The target is a GreA/GreB family elongation factor from Bacteroidota, one of a group of bacterial proteins that act on RNA polymerase.

Target sequence: MNNLKNQVVLSQEDYNLLTKHVKPTENNDNTMSLAYELGRAKILPQAEIPKDRVKINSVVEIKDLDTNIKTVLTIVPPEQADIKQQKISVLTPIGSALIGFKENDQVEWKMPAGLKKYKIIKVN

The starting design is a helical minibinder of 64 residues: SLVERIYRLGNELMKKPPEERREPLRQFFEAFRRALRSGSLSPEQIRLFRLFFGDPVEEVLREQ

Modelled complex:
Amino acid sequence: MNNLKNQVVLSQEDYNLLTKHVKPTENNDNTMSLAYELGRAKILPQAEIPKDRVKINSVVEIKDLDTNIKTVLTIVPPEQADIKQQKISVLTPIGSALIGFKENDQVEWKMPAGLKKYKIIKVN
Amino acid sequence: SLVERIYRLGNELMKKPPEERREPLRQFFEAFRRALRSGSLSPEQIRLFRLFFGDPVEEVLREQ
């Protein structure tokens, strides 16, 4: 799967939060980076963000396409991380891979353990 | 408990910039290894830690 064929859509608020931590780039040296995704993101007012887009505070069900295992995560700001509640920071590899994509998107992300492929099953 | 310590350390890792992660990461690995040896983690907990933290967790698992 090629992430570039999927549009990334973020609210201004989410974009501002992410750019405090990661400088956007148009440089295509690493297209599987949060910096690159931020540089190509479509920014919309919060009210115009479709419900099926992964946002900060979204509850997201994903499927690992290698193992078929499903996991439910809540994507949160770093300061709200709580592993026991499966609240994962948007800045982690998996959080960064999901932010701004939508239900039924398949995303590829270079993780510390190798290239991983996920499908976004549900966004609430 | 040991599991609660792992959760707390993991949460702190997610809040810190990379340059401040060295000591919390060392403590996280220490606690995680102890929990693996004692059987204190369920298979589901191990799977979630692998998903959230990746290579550092994989390295500890290979030691078993």
């Amino acid at each position: 799967m090629n992430n570039l064929k999927n549009q990334v859509v973020l609210s201004q608020e989410d974009y501002n939060l992410l750019t405090k931590h990661v400088k956007p780039t148009e440089n295509n040296d690493n297209t599987m980076s949060l910096a690159y995704e931020l540089g190509r993101a479509k920014i919309l007012p919060q009210a115009e963000i479709p419900k099926d887009r992964v946002k900060i505070n979204s509850v997201v069900e994903i499927k690992d396409l290698d193992t078929n295992i499903k996991t439910v995560l809540t994507i949160v700001p770093p300061e709200q991380a709580d592993i026991k509640q499966q609240k994962i920071s948007v800045l982690t590899p998996i959080g960064s891979a999901l932010i701004g994509f939508k239900e039924n998107d398949q995303v590829e992300w270079k993780m510390p353990a190798g290239l991983k492929k996920y499908k976004i099953i549900k966004v609430n | 408990s040991l599991v609660e310590r792992i959760y707390r350390l993991g949460n702190e890792l997610m809040k810190k910039p990379p340059e401040e992660r060295r000591e919390p990461l060392r403590q996280f690995f220490e606690a995680f290894r102890r929990a693996l040896r004692s059987g204190s983690l369920s298979p589901e907990q191990i799977r979630l830690f692998r998903l959230f933290f990746g290579d550092p967790v994989e390295e500890v698992l290979r030691e078993q």

The site on the target combines hydrophobic residues, including L73, I83, I88 and I94, with a loop carrying the charged E79, D82 and K84 and another carrying M111 and P112. All structures and binding outcomes here are computed predictions, not measurements. Mutations are always in the binder, and each variant is built on and compared with the current lead, initially the starting design.

Q: In helix 1, G10 grazes target I83, while N11 rests against target D82 and hydrogen bonds to the I83 backbone. What do G10A and N11D do?

A: Predicted binding is about the same, so the starting design stays. A10 packs on target I83, and D11 keeps the backbone hydrogen bond despite lying near the like charge of target D82. Either both mutations matter little or their effects cancel.

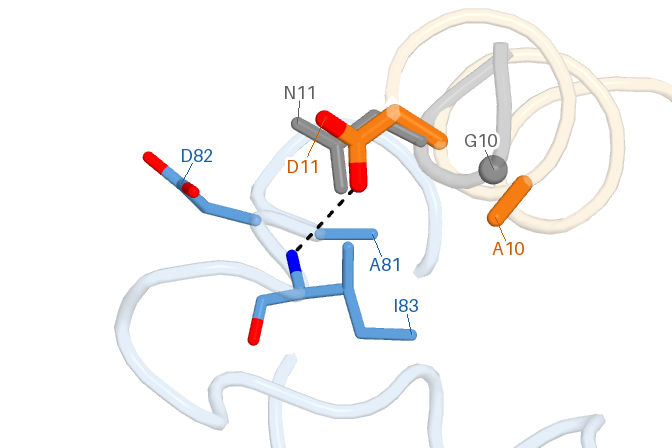
N11D and G10A beside target A81, D82 and I83, with old side chains gray, new ones orange and target residues blue. In every panel, a dashed line is a polar contact in that particular model; the text goes by what most predictions agree on, which may be fewer bonds.

Q: N11 contacts target D82 and I83, K15 lies against target E79, and G54 in helix 4 has no steady partner. How do N11D, K15R and G54P fare?

A: This variant is predicted to bind far better and becomes the current lead. D11 keeps the old contacts, and R15 adds packing and a backbone hydrogen bond at target A81. P54 settles against target P93, M111 and P112, and binder E58 now also reaches that P112. Arginine's extra hydrogen bond donors and proline's rigid, nonpolar ring plausibly both help.

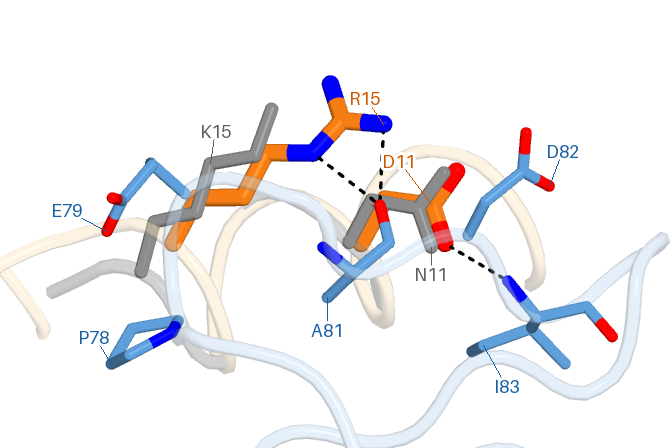
N11D and K15R with target P78, E79, A81, D82 and I83.

Q: E4 forms a salt bridge with target K84, and P54 touches target P93, M111 and P112. What follows from E4D and P54G?

A: The pair is far inferior by the score. D4 preserves the salt bridge, whereas G54 only brushes target M111, making the missing proline ring the likelier cause.

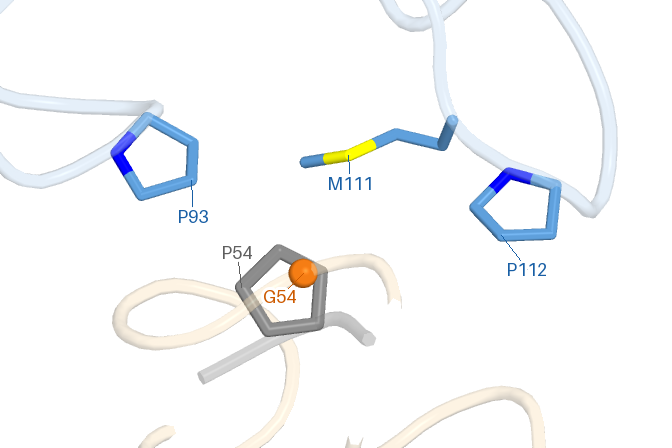
P54G with target P93, M111 and P112.

Q: Y7 packs against target I83 and K84, R15 engages target E79 and A81, and R47 in helix 3 touches target I69 and hydrogen bonds to target T71. What about Y7T, R15A and R47E?

A: The combination is computed to be highly unfavorable. T7 keeps its partners, but A15 loses contact, and E47 trades the hydrogen bond for a negative charge near target D64. Binder M14 also parts from target I88, S89 and T92. Any of these changes could contribute.

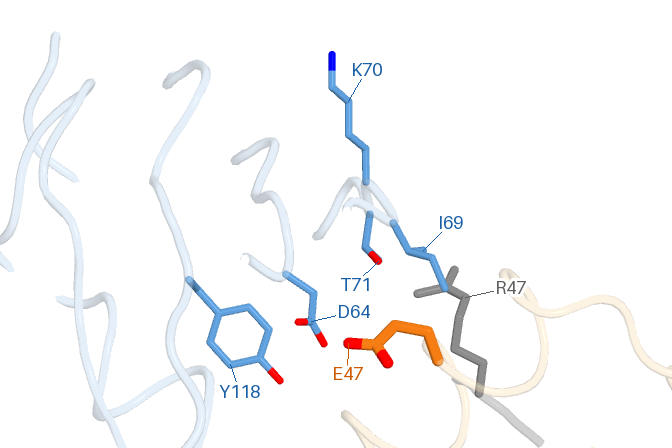
R47E with target D64, I69, K70, T71 and Y118.

Q: D11 hydrogen bonds to the target I83 backbone, and F52 in helix 3 sits among target L73, I83 and I88. How do D11Y and F52Y compare with the current lead?

A: They are predicted to bind far worse. Y11 packs on target A81 without the hydrogen bond, and binder R15 loses its packing there. Y52 keeps the same neighbors but brings a hydroxyl among hydrophobic side chains, which may carry a separate cost.

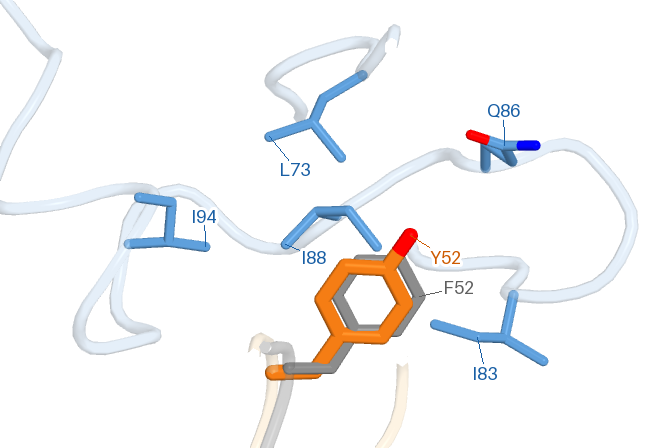
F52Y with target L73, I83, Q86, I88 and I94.

Q: R15 contacts target E79 and A81, A31 in helix 2 makes no steady target contact, and P54 meets target P93, M111 and P112. What is the effect of R15K, A31L and P54G?

A: By the score, the variant is far inferior. K15 retains only target E79, G54 hardly reaches target M111, and L31 stays off the interface. Binder F52 also loses target L73. Giving up the arginine and proline contacts probably explains much of the drop.

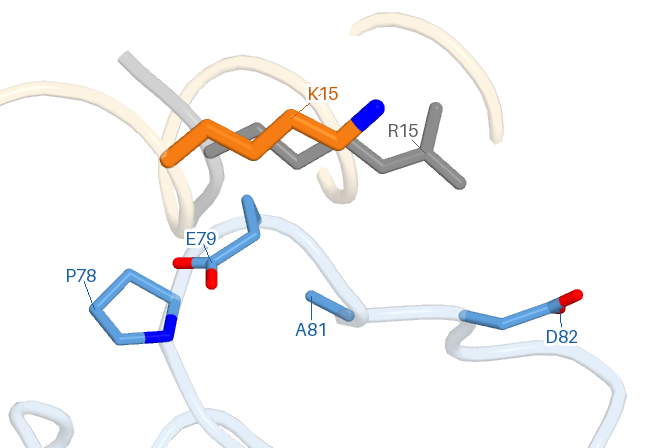
R15K with target P78, E79, A81 and D82.

Q: P24 in helix 2 lies off the interface, while P54 rests on target P93, M111 and P112. What happens with P24V and P54G?

A: Binding is predicted to be worse. Neither new residue holds a target contact, and binder E58 loses target P112. Three different variants containing P54G have now fallen behind, which suggests the proline matters.

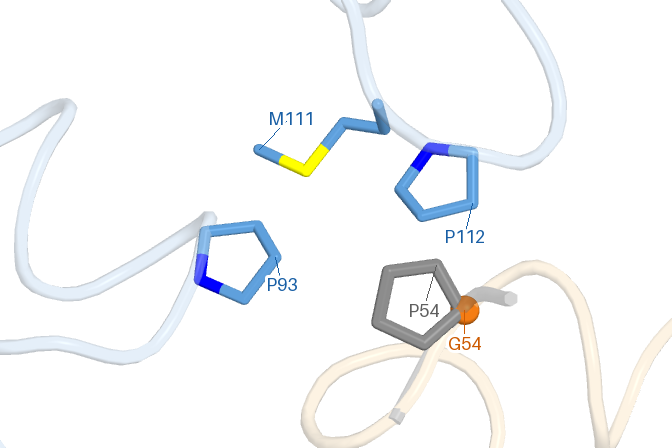
P54G beside target P93, M111 and P112.

Q: E4 pairs with target K84, F29 in helix 2 has no steady target partner, and L48 in helix 3 skims target T71 and Q86. How do E4D, F29A and L48K fare?

A: They are computed to be favorable, and the variant becomes the current lead. D4 keeps the salt bridge, A29 makes no contact, and K48 hydrogen bonds to target Q86. Lysine may suit this polar spot better than leucine, though its effect is not isolated. The gain comes despite binder F49 losing target I83 and binder F52 losing target L73.

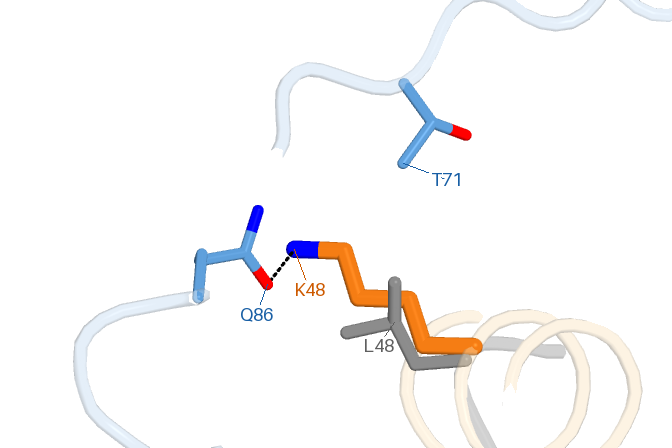
L48K with target T71 and Q86.

Q: R22 and R34 in helix 2 and P43 in helix 3 all lack steady target contacts. What do R22G, R34E and P43A do?

A: The result is level by the score, and the current lead is kept. The new residues also stay off the target, probably explaining why a sizable change in charge is tolerated.

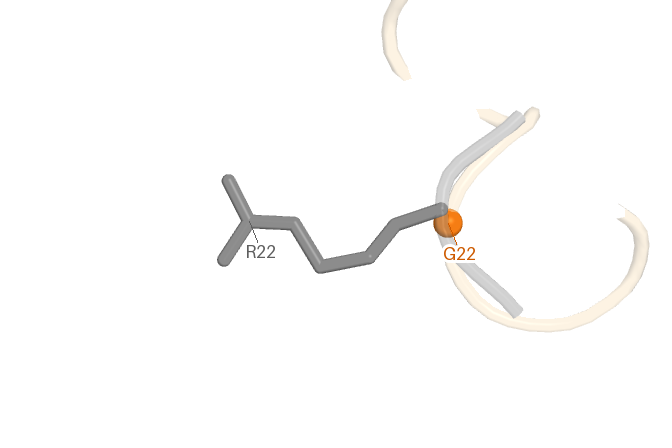
R22G, with no target residue near enough to draw.

Q: P17 and F53 lie in binder loops, the first off the interface and the second against target I83. What comes of P17L and F53L?

A: The variant is superior by the score and takes over as the current lead. L17 has no steady target contact and L53 only grazes target I83. However, binder F49 regains that I83, and binder F52 adds target T71 and L73. A smaller residue at 53 may let helix 3 seat more closely, although P17L could also contribute.

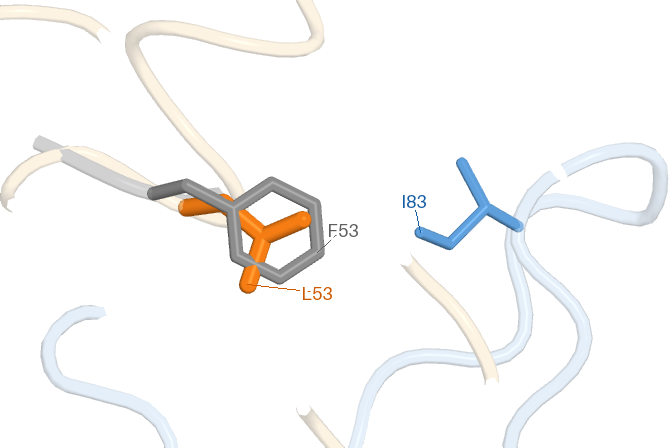
F53L with target I83.

Q: M14 in helix 1 nestles among target A81, I83, I88, S89 and T92, while L53 lightly touches target I83. What about M14S and L53V?

A: This pair is predicted to bind far worse. S14 makes only glancing contacts, and V53 still just skims target I83. Binder R15, F49 and D55 lose packing too. Serine is probably too short and polar to fill methionine's place.

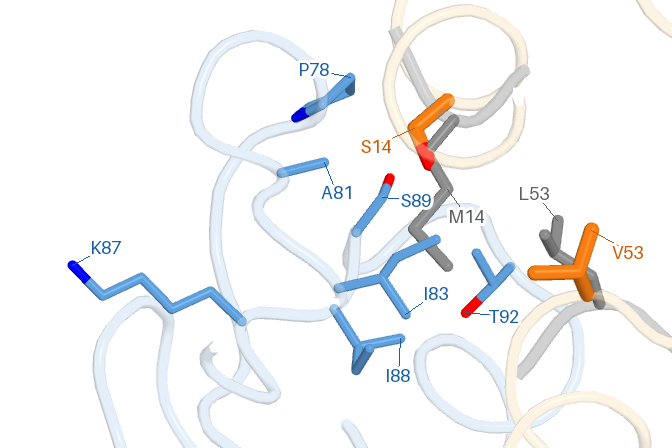
M14S and L53V with target P78, A81, I83, K87, I88, S89 and T92.

Q: In helix 3, L51 packs against target T71, I94 and Y118, and F52 against target T71, L73, I83 and I88. What follows from L51G and F52Q?

A: The mutations are computed to be strongly unfavorable, and the binder can no longer be placed reliably, so its new contacts are unknown. Removing one hydrophobic side chain and making its neighbor polar likely strips the center of the interface.

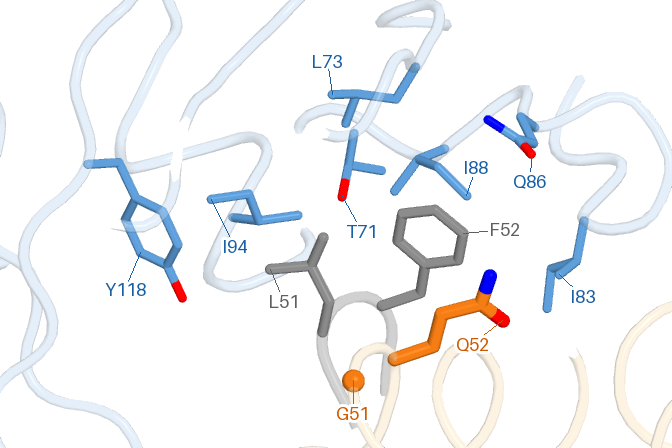
F52Q and L51G laid onto the earlier design's pose, with target T71, L73, I83, I88, I94 and Y118.

Q: F52 contacts target T71, L73, I83 and I88, L53 brushes target I83, and E58 in helix 4 leans on target P112. How do F52Y, L53G and E58G fare?

A: They are far inferior by the score, with no dependable model of the complex. The tyrosine hydroxyl may again suit the hydrophobic patch poorly, and two glycines could loosen the binder's backbone.

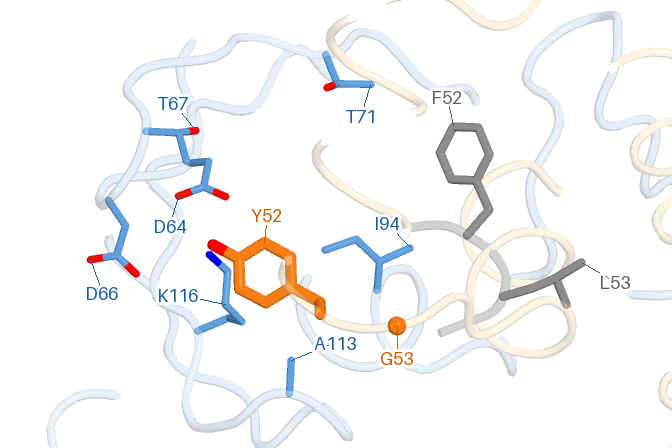
F52Y and L53G laid onto the earlier design's pose, with target D64, D66, T67, T71, I94, A113 and K116.

Q: D11 hydrogen bonds to the target I83 backbone, and M14 fits between target A81, I83, I88, S89 and T92. What do D11V and M14F do?

A: Predicted binding is far worse, and the binder's position is uncertain. Valine's side chain cannot hydrogen bond, and a rigid phenyl ring may not fit where flexible methionine does. Either could be responsible.

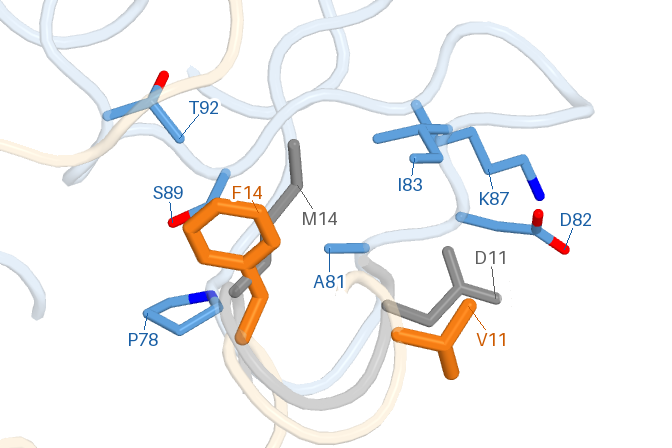
M14F and D11V with target P78, A81, D82, I83, K87, S89 and T92.

Q: D11 and R47 hydrogen bond to target I83 and T71 respectively, and L53 grazes that I83. What is the effect of D11Y, R47A and L53V?

A: The set is computed to be very unfavorable and yields no trustworthy pose. Both hydrogen bonds are plausibly lost, but there are no reliable contacts to confirm it.

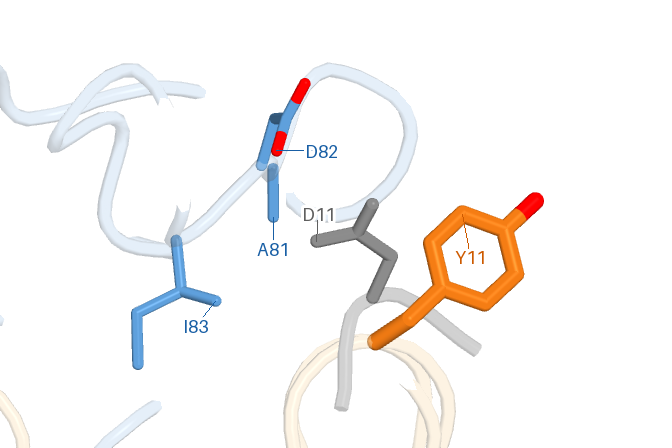
D11Y with target A81, D82 and I83.

Q: G10 sits just within reach of target I83, L51 touches target T71, I94 and Y118, and D55 in helix 4 rests on target P112. What happens with G10Y, L51F and D55I?

A: The variant is predicted to bind far worse, without a clear binding arrangement. Aromatic rings at 10 and 51 may crowd the interface, though the replacement of aspartate could matter too.

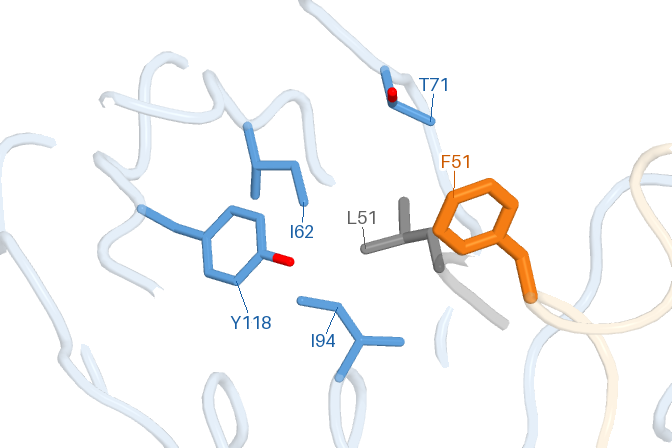
L51F with target I62, T71, I94 and Y118.

Q: Y7 lies on target I83 and K84, L51 on target T71, I94 and Y118, and E58 on target P112. How do Y7L, L51Y and E58F compare with the current lead?

A: By the score they are far inferior, and the pose is unresolved. This fits the idea that position 51 has room for leucine but not an aromatic ring, although the accompanying mutations prevent a firm conclusion.

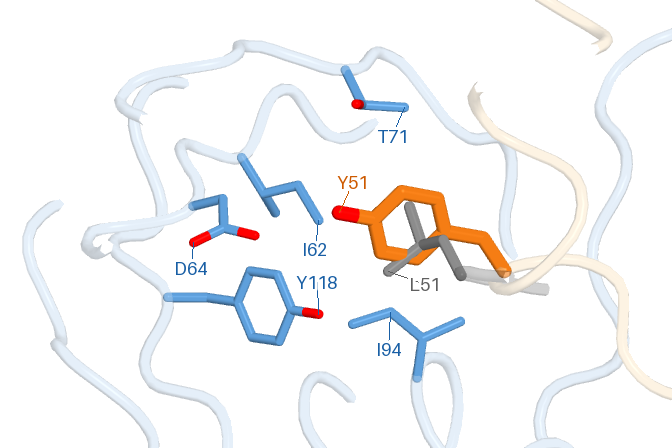
L51Y with target I62, D64, T71, I94 and Y118.

Q: Y7 contacts target I83 and K84, K48 hydrogen bonds to target Q86, and E58 touches target P112. What comes of Y7F, K48M and E58G?

A: Binding is predicted to be far worse, with no reliable placement. Methionine cannot replace lysine as a hydrogen bond donor, phenylalanine lacks tyrosine's hydroxyl, and glycine may weaken helix 4. Their shares in the loss are unknown.

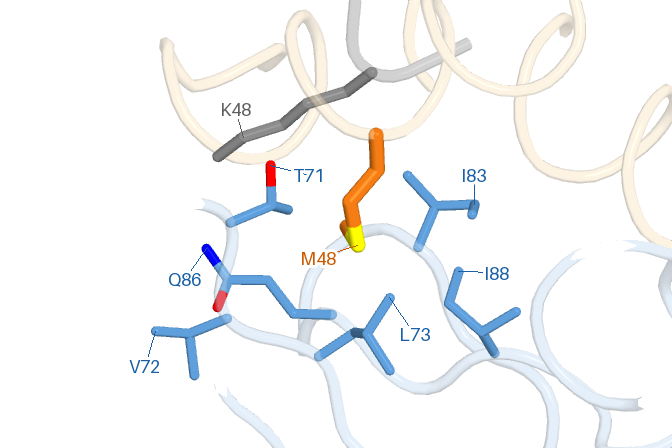
K48M with target T71, V72, L73, I83, Q86 and I88.

The best design overall carries E4D, N11D, K15R, P17L, F29A, L48K, F53L and G54P. It is predicted to bind far better than the starting design, with a confidently modelled interface.

Final sequence: SLVDRIYRLGDELMRKLPEERREPLRQFAEAFRRALRSGSLSPEQIRKFRLFLPDPVEEVLREQ

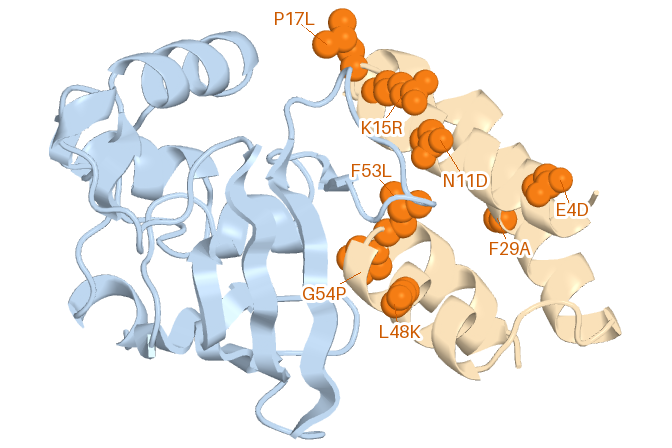
The final complex, with the target pale blue, the binder pale orange and side chains that differ from the start as orange spheres.

Against this target, the predictions favor a closely fitted hydrophobic center: flexible methionine at binder position 14 beside target I83, I88 and T92, leucine at 51 against target I94 and Y118, and phenylalanine at 52 against target L73, I83 and I88. Binder Y7 and F49 further cover target I83, while leucine suffices at 53. Proline at 54 is favored against target P93 and P112, with binder D55 and E58 alongside.

Around that center, the predictions favor polar partners: an acid at binder position 4 for target K84, aspartate or asparagine at 11 for the target I83 backbone, arginine at 15 for the target A81 backbone, arginine at 47 for target T71, and lysine at 48 for target Q86. Because mutations come in groups, preferences at single positions remain inferences. With that caution, the predictions argue against shrinking binder residues 14 and 51 or making them aromatic, a polar group at 52, tyrosine or valine at 11, a negative charge at 47, and glycine at 54 or 58.